# An antibody Fv against a HicA family toxin

A lysine projects from a strand in the middle of this binding site, with another lysine and an arginine nearby and a short loop and a helix to one side. The site belongs to a type II toxin-antitoxin system HicA family toxin from Phreatobacter sp., and the binder is an antibody Fv.

Target: MGRAAKLMAAARSGSSLSFRDFEALLAACGFRLRATSGSHRLWKHEGSGVKLSVQSDGKDAKRYQIRQFLAIVDTHDLTLDER

Starting Fv: VH: EVQLVQSGAEVKKPGASVKVSCKASGYTFTLYAIYWVRQAPGQGLEWIGEIIPGNGFTNFNEKFKSRATLTVDTSTSTAYLELSSLRSEDTAVYYCARYSYFYYWGQGTLVTVSS VL: DIQMTQSPSSLSASVGDRVTITCKASQNVKNDLAWFQQKPGKAPKGLIRSISTLLSGVPSRFSGSGSGTDFTLTISSLQPEDFATYYCQQDAIGPITFGQGTKVEIK

Here is the predicted structure of the unmutated complex.
């Protein structure tokens, strides 16, 4: 199981993710950093145009934003980019 | 079945503010960005800014950043554009649009700024 | 800011003609290029996303092609209902920007 798959499993289990790991997971799902505004970092899924904004909470990702990401993944059947 | 329905036409004097509403239906409002575009008479499309309803992210065209405010009310699935310090060159049709996967546009709201 | 330049600004064509509209971006916009149709007095309508992906309900006579900075919208056999202004749009870099529009008039 690759790193991205482990991060996805952690996100789905409700585990905390570091902000760095959460952004790595976004990148692995085909998102790219599009813009920043204040504390927000806007990520955009290439080709589809789906946008997700994320903010750190200290060194951790905010849990509600991880849930927003998972809702998008499930709604659109997004896949991991590795392999 | 996705619909974006905007508020009616407005007539304003220079210096006033206007608030245009955009009620969304047919999809999960909090998952997708709403962006705002305007079109002056006889002119092309000009992007104003965007908002992600789920977490309050906003981003603006620098031209509008000091005068535009984007908000949402998730309980009514409604997005709002407020533009202050209106000038005659702000006379335009204002559109909301949902950007992701499919492009859905509101019907437009004419804002006329005249003395 | 990315500038999107459409050519031509306007054209006249007959029913059945092949119509080609070009859009040039000032920088590489990868595949983040969309096309919209707008009829007088109406809101824009999406035609194509991701350079070439036809949106649902859009007639197959519409197609998109190109890459990087150079993009084309083609109408293979112009119909009377295709009288409209067409816009390209990028959302890859900086603020979202549109081309200035191409007005298609039916002879």
């Amino acid at each position: 199981m690759g790193r991205a798959a482990k991060l996805m499993a952690a996100a789905r289990s409700g585990s905390s993710l570091s902000f760095r790991d959460f952004e790595a997971l976004l990148a692995a799902c085909g998102f790219r950093l599009r813009a920043t505004s204040g504390s927000h970092r806007l990520w955009k899924h290439e080709g589809s145009g789906v946008k997700l904004s994320v903010q750190s909470d200290g060194k951790d990702a905010k849990r509600y934003q991880i849930r927003q990401f998972l809702a998008i993944v499930d709604t659109h059947d997004l896949t991991l980019d590795e392999r | 079945e996705v619909q974006l329905v905007q508020s009616g036409a407005e007539v304003k004097k220079p210096g006033a503010s206007v608030k245009v509403s955009c009620k969304a239906s047919g999809y999960t409002f909090t998952l997708y960005a709403i962006y705002w575009v305007r079109q002056a008479p006889g002119q092309g499309l000009e992007w104003i800014g965007e908002i992600i309803p789920g977490n309050g992210f906003t981003n603006f065209n620098e031209k509008f950043k000091s005068r535009a405010t984007l908000t949402v009310d998730t309980s009514t699935s409604t997005a709002y554009l407020e533009l202050s310090s209106l000038r005659s060159e702000d006379t335009a049709v204002y559109y909301c649009a949902r950007y992701s996967y499919f492009y859905y546009w509101g019907q437009g709201t004419l804002v006329t700024v005249s003395s | 800011d990315i500038q999107m330049t459409q050519s031509p600004s306007s054209l006249s064509a007959s029913v059945g003609d092949r119509v080609t509209i070009t859009c040039k971006a000032s920088q590489n916009v990868k595949n983040d290029l969309a096309w919209f149709q707008q009829k007088p007095g109406k809101a824009p309508k999406g035609l194509i996303r991701s350079i070439s992906t036809l949106l649902s309900g859009v007639p197959s006579r519409f197609s998109g092609s190109g890459s990087g900075t150079d993009f084309t919208l083609t109408i293979s056999s112009l119909q009377p209902e295709d009288f409209a202004t067409y816009y390209c749009q990028q959302d890859a870099i900086g603020p979202i920007t549109f081309g200035q529009g191409t007005k298609v008039e039916i002879k």

None of these antibodies has been made or assayed, so every structure and binding effect is a computed prediction. The prefixes H: and L: mark the binder's heavy and light chains, and target residues, such as the central K51, have no prefix. Numbering is sequential along each chain. Each variant is built on and compared with the current lead, the best design so far.

## CDR-H2 and the two CDR3 loops

The first variant combines H:N55D and H:Y99G, and predicted binding is improved. H:N55 hydrogen-bonds to the backbone of S53 and leans on Y64, while the aspartate bonds to S53 without the Y64 contact. Glycine gives up the tyrosine's contacts with K44, G49 and K51. Added negative charge may suit this basic face, and removing the ring may ease crowding, but the effects cannot be separated. Both swaps enter the lead.

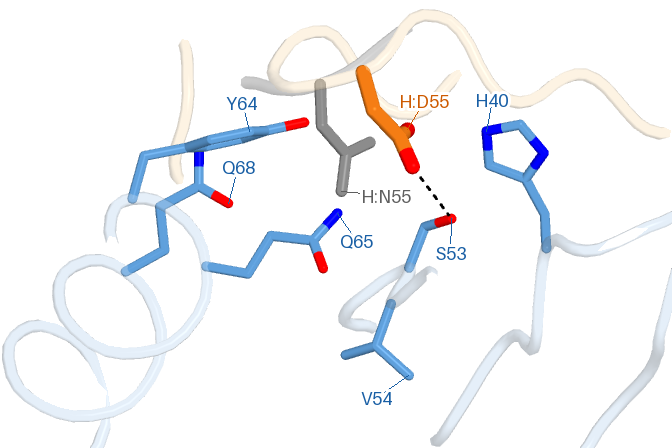
H:N55D near H40, S53 and Y64, with the old side chain gray, the new one orange and target residues blue. Here and below, any dashes link polar atoms that lie close in one sampled model; the text follows the consensus of the predictions, so the two can differ.

With H:F102P and L:I93T, computed binding goes up. Position H:102 has no lasting target contact in either form, and L:93 only grazes R34. Elsewhere, H:I52 regains a contact with K51 and CDR-L1 approaches E46. The cause is unclear, though loop shape may contribute. Both swaps are carried forward.

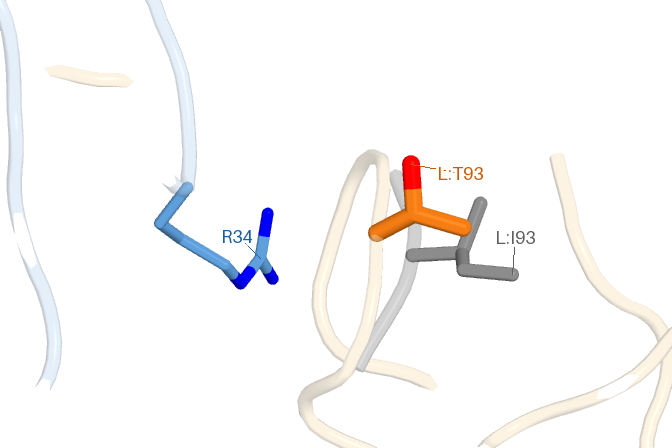
L:I93T beside R34.

## From the helix to the strands

H:T30N with H:L31Q is predicted to be harmful. In CDR-H1, H:L31 rests against the helix residues Q68, A71 and I72, and glutamine trades all this for a hydrogen bond to T75. Asparagine loses the threonine's faint touch on Q68. The helix patch probably prefers a nonpolar partner, and the lead stands.

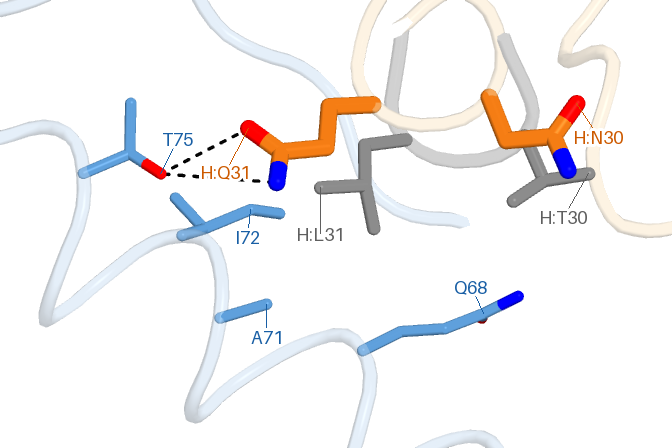
H:T30N and H:L31Q facing Q68, A71, I72 and T75.

Predicted binding is essentially unchanged by H:F57W and H:Y101W. H:W57 still covers S37, H40 and L42 but not S53. In CDR-H3, H:W101 keeps the backbone-to-backbone hydrogen bond with S48 and loses contact with G49. The larger rings add no new partners, and neither is kept.

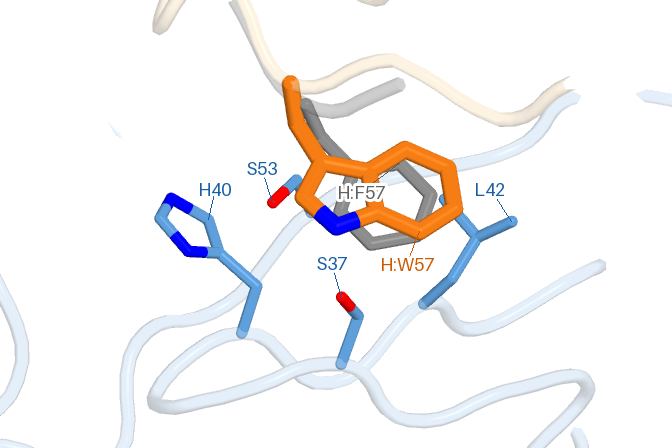
H:F57W over S37, H40, L42 and S53.

Two arginines, H:G99R and H:Y101R, make predicted binding much weaker. H:R101 retains the S48 bond, though it leaves G49. H:R99 replaces a glycine that hardly reaches the target and puts positive charge next to K44 and K51. Repulsion is the likeliest explanation, and the pair is dropped.

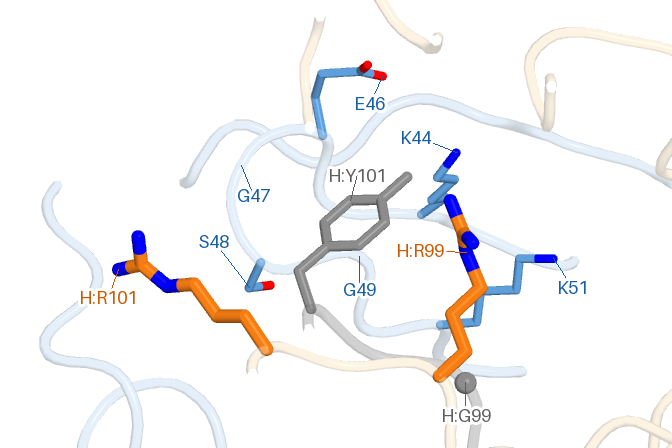
H:G99R and H:Y101R near K44, S48, G49 and K51.

## Around V50 and H76

The combined predicted effect of H:Y32R, H:Y35A and H:I52Y is strongly negative. H:Y32 lies against V50, I72 and H76 and hydrogen-bonds to H76, and arginine keeps all but the I72 contact. H:A35 is too short to reproduce the tyrosine's packing and hydrogen bond with K51, while H:Y52 meets the same residues as isoleucine. The losses at K51 and I72 are plausible causes. The lead stays.

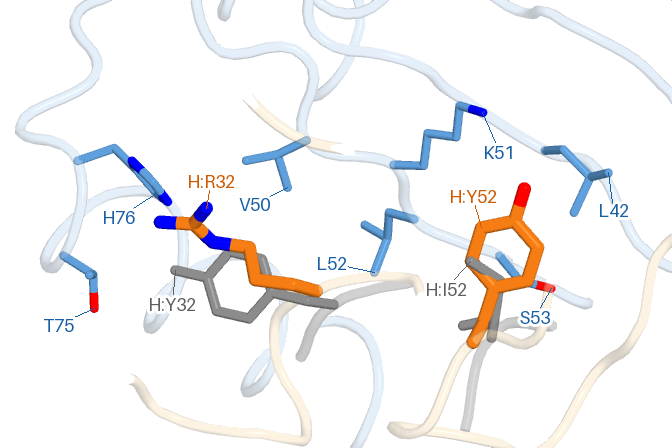
H:Y32R and H:I52Y with L42, V50, K51, S53 and H76.

H:Y32D and L:S50F send computed binding down. The short, charged aspartate scarcely reaches V50 and H76, surrendering the ring's packing and hydrogen bond. In CDR-L2, phenylalanine replaces a hydrogen bond to E46 with contact against E46 and G47. Either change could be responsible, and neither is retained.

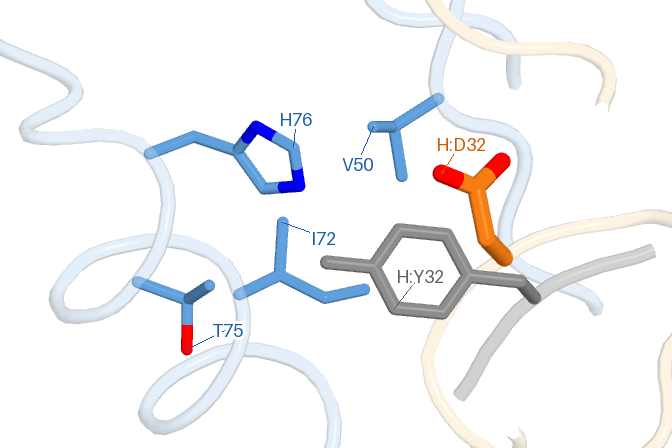
H:Y32D facing V50, I72 and H76.

Predicted binding is reduced by H:S100M with L:N31K. Methionine settles against G49, V50 and H76, where serine makes only glancing contact. Lysine largely loses the asparagine's contact with E46 and brings positive charge toward a basic target. The added packing either fits poorly or fails to offset the lysine, so the lead holds.

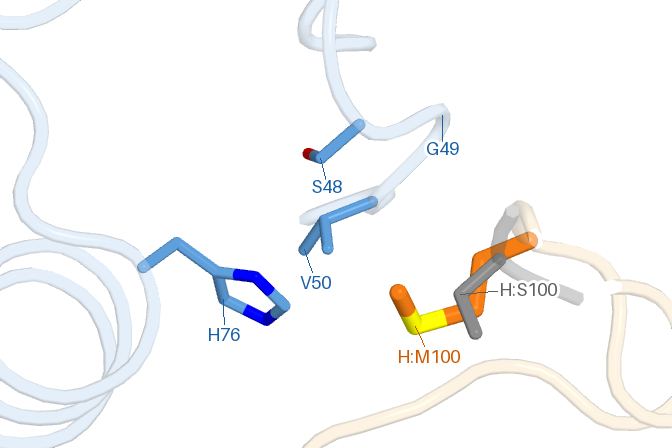
H:S100M among S48, G49, V50 and H76.

For H:Y32F and H:D55T, predicted binding is far weaker. Phenylalanine still touches V50 and H76, but it lacks the hydroxyl that bonds to H76 and also loses I72. Threonine preserves the S53 hydrogen bond without the negative charge. The hydroxyl, the charge or both may matter, and the variant is set aside.

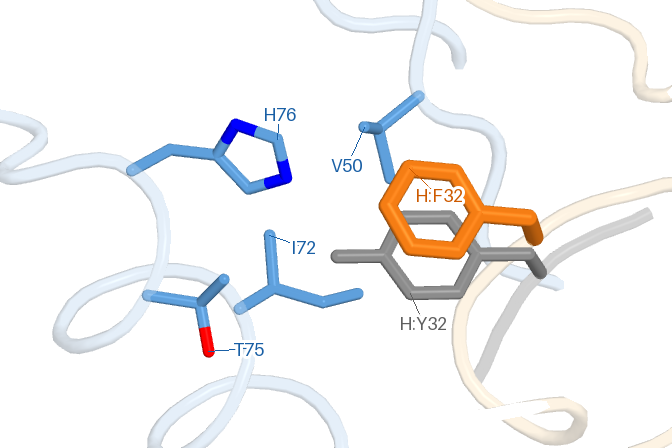
H:Y32F beside V50, I72 and H76.

## Along the E46 to S48 loop

L:N31D and the framework swap L:R49I are together predicted to be harmless. The aspartate gains a salt bridge with R32 but sits near the like-charged E46. Isoleucine loses the arginine's hydrogen bond to the G47 backbone, and the bond from L:S50 to E46 also disappears. Gains and losses may cancel, and the lead remains.

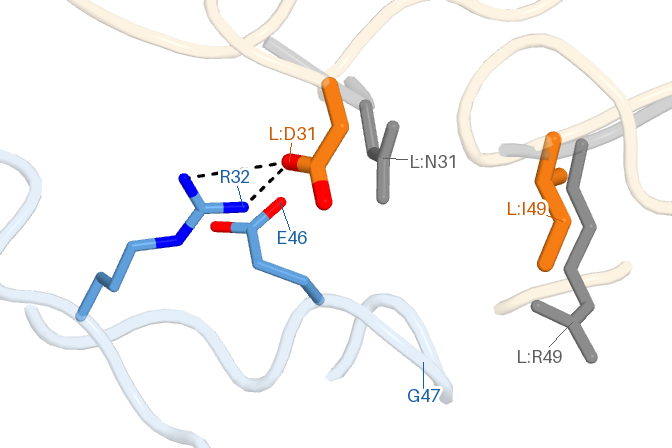
L:N31D and L:R49I near R32, E46 and G47.

Computed binding holds about level with H:S100G, H:Y101W and L:I96F. Glycine skims the loop as serine does, and tryptophan again preserves the S48 backbone bond. At L:96, in CDR-L3, phenylalanine only brushes K51, much like isoleucine. With the contacts largely intact but no predicted gain, none is adopted.

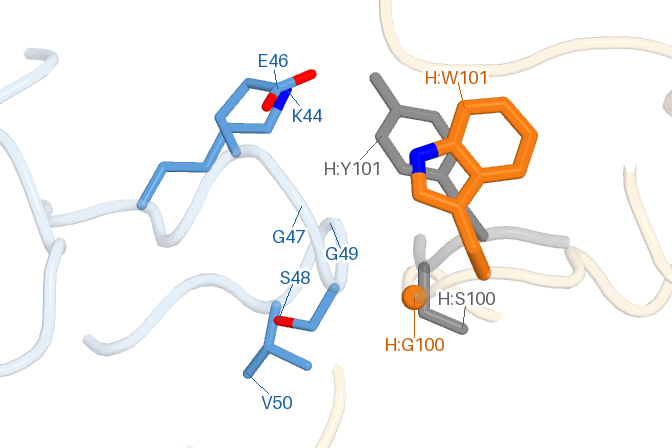
H:S100G and H:Y101W along S48, G49 and V50.

H:Y101G paired with L:T93L has a negative predicted effect. Glycine loses both the packing on S48 and G49 and the backbone bond, while leucine stays as marginal to R34 as threonine. Although that bond uses no side-chain atoms, a large residue may hold the backbone in position to form it. Both swaps are left behind.

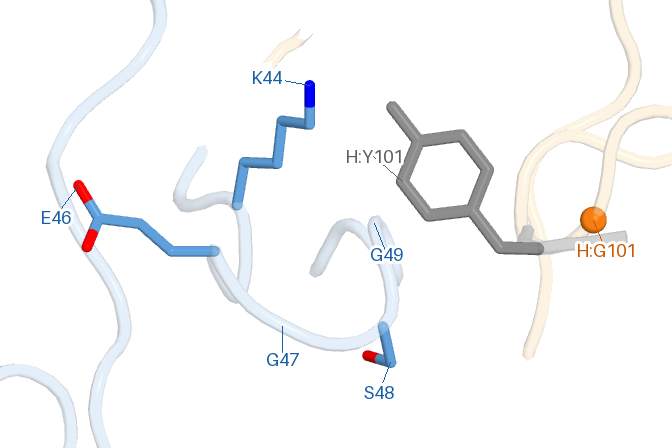
H:Y101G opposite S48 and G49.

With L:S50L and L:I96W, predicted binding is sharply reduced. Leucine cannot hydrogen-bond to E46 as serine does, and tryptophan makes only slight contact with K51. The E46 bond has already vanished once at no net cost, so its loss hardly explains the drop. Poorly accommodated bulk is a possibility. The lead is unaltered.

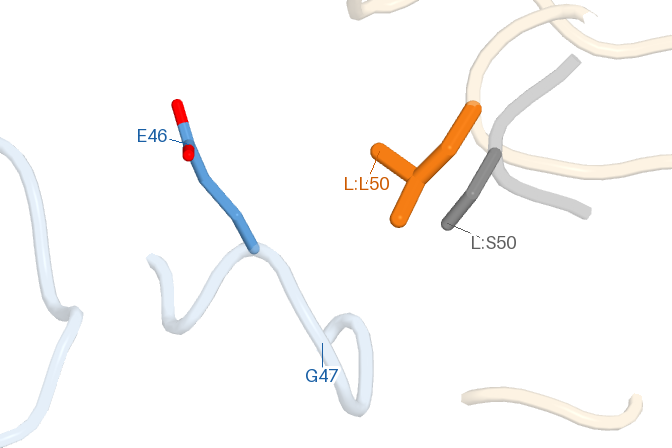
L:S50L next to E46 and G47.

## The strands and their basic residues

H:I52F, L:L55E and L:A92F together make predicted binding stronger. H:F52 keeps the contacts with L42, K51 and S53 and adds L52. L:F92 lies against R34, which alanine hardly reaches, and L:55 stays clear of the target. L:D32 also gains a salt bridge with R34, and H:D55 a hydrogen bond to H40. Flat rings plausibly suit the strand surface and the arginine, although no swap is tested alone. All three join the lead.

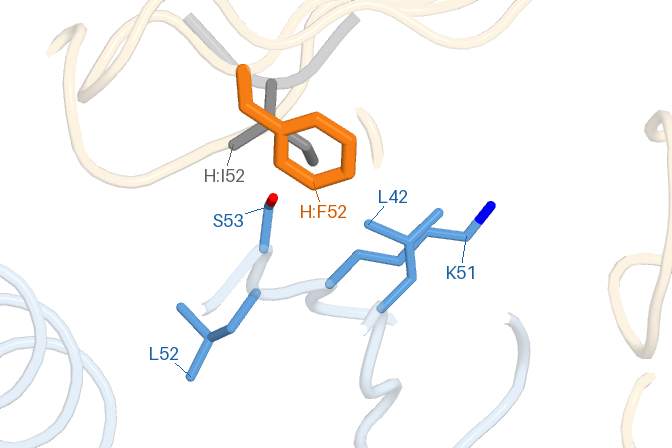
H:I52F over L42, K51, L52 and S53.

Computed binding goes down steeply with H:Y32V and L:D91N. Valine loses all the tyrosine's contacts with V50, I72 and H76. L:D91 forms salt bridges with K44 and K51, whereas asparagine keeps only hydrogen bonds to them. The bond from H:Y35 to K51 goes too. Two contact clusters suffer at once, so both may contribute, and the variant is discarded.

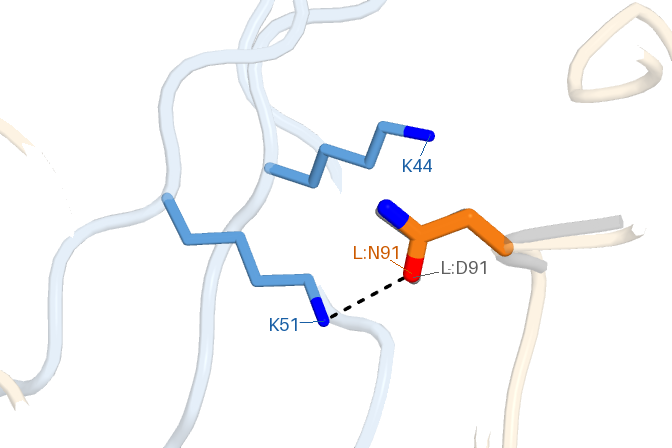
L:D91N with K44 and K51.

H:G54L, L:D32N and L:I96F leave predicted binding about the same. Leucine reaches Y64 and Q68, and phenylalanine now presses against K51. Asparagine exchanges salt bridges with R34 and K44 for hydrogen bonds to K44 and E46, removing a like-charge pairing with E46. L:D91 loses its bridge to K51. New contacts may balance the lost ionic ones, and the lead is retained.

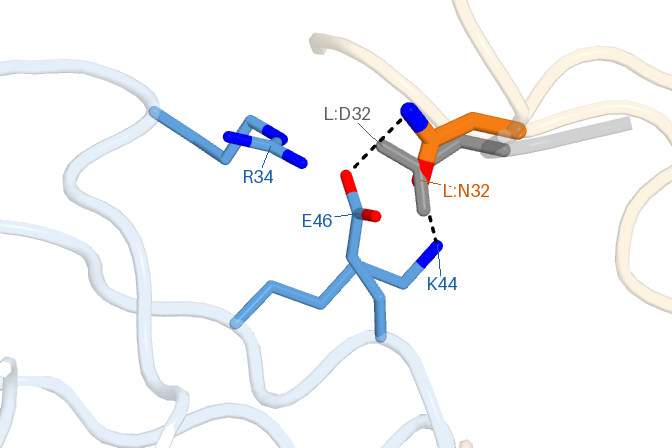
L:D32N among R34, K44 and E46.

## The resulting interface

The best design carries H:I52F, H:N55D, H:Y99G, H:F102P, L:L55E, L:A92F and L:I93T. Its predicted binding is far stronger than that of the starting Fv, and its interface is modelled with confidence.

Final Fv: VH: EVQLVQSGAEVKKPGASVKVSCKASGYTFTLYAIYWVRQAPGQGLEWIGEIFPGDGFTNFNEKFKSRATLTVDTSTSTAYLELSSLRSEDTAVYYCARGSYPYYWGQGTLVTVSS VL: DIQMTQSPSSLSASVGDRVTITCKASQNVKNDLAWFQQKPGKAPKGLIRSISTLESGVPSRFSGSGSGTDFTLTISSLQPEDFATYYCQQDFTGPITFGQGTKVEIK

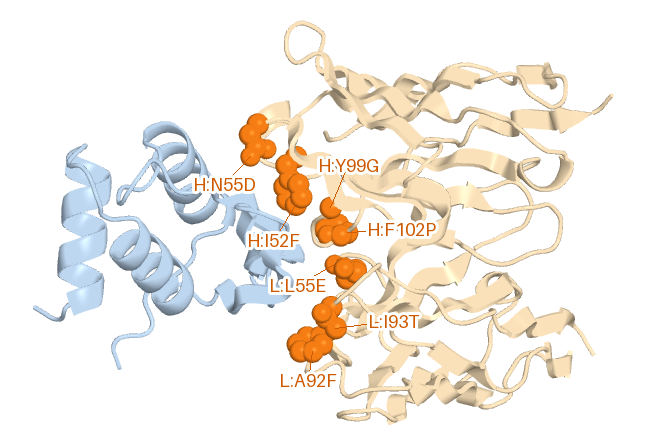
The final complex, with the target pale blue, the binder pale orange and side chains that differ from the start as orange spheres.

## What the target wants

Since swaps always come in groups, preferences at single positions are inferences. The predictions favor acids facing the basic strands: H:E50 at K51, L:D91 at K44 and K51, and, less strictly, L:D32 at R34 and K44. They also favor aromatic cover, with H:Y35 on K51, H:F52 and H:F57 around L42, and L:F92 on R34, alongside H:D55 bonding to H40.

On the helix side, the predictions favor nonpolar H:L31 and a tyrosine at H:32, whose ring and hydroxyl both engage the target. The loop suits tyrosine or tryptophan at H:101 and small residues at H:99, H:100 and L:50. The changes to avoid are those that accompany weaker predicted binding: positive charge near K44 and K51, replacing H:Y32 or H:Y35, neutralizing L:D91, stripping H:101 to glycine, and adding hydrophobic bulk at L:50.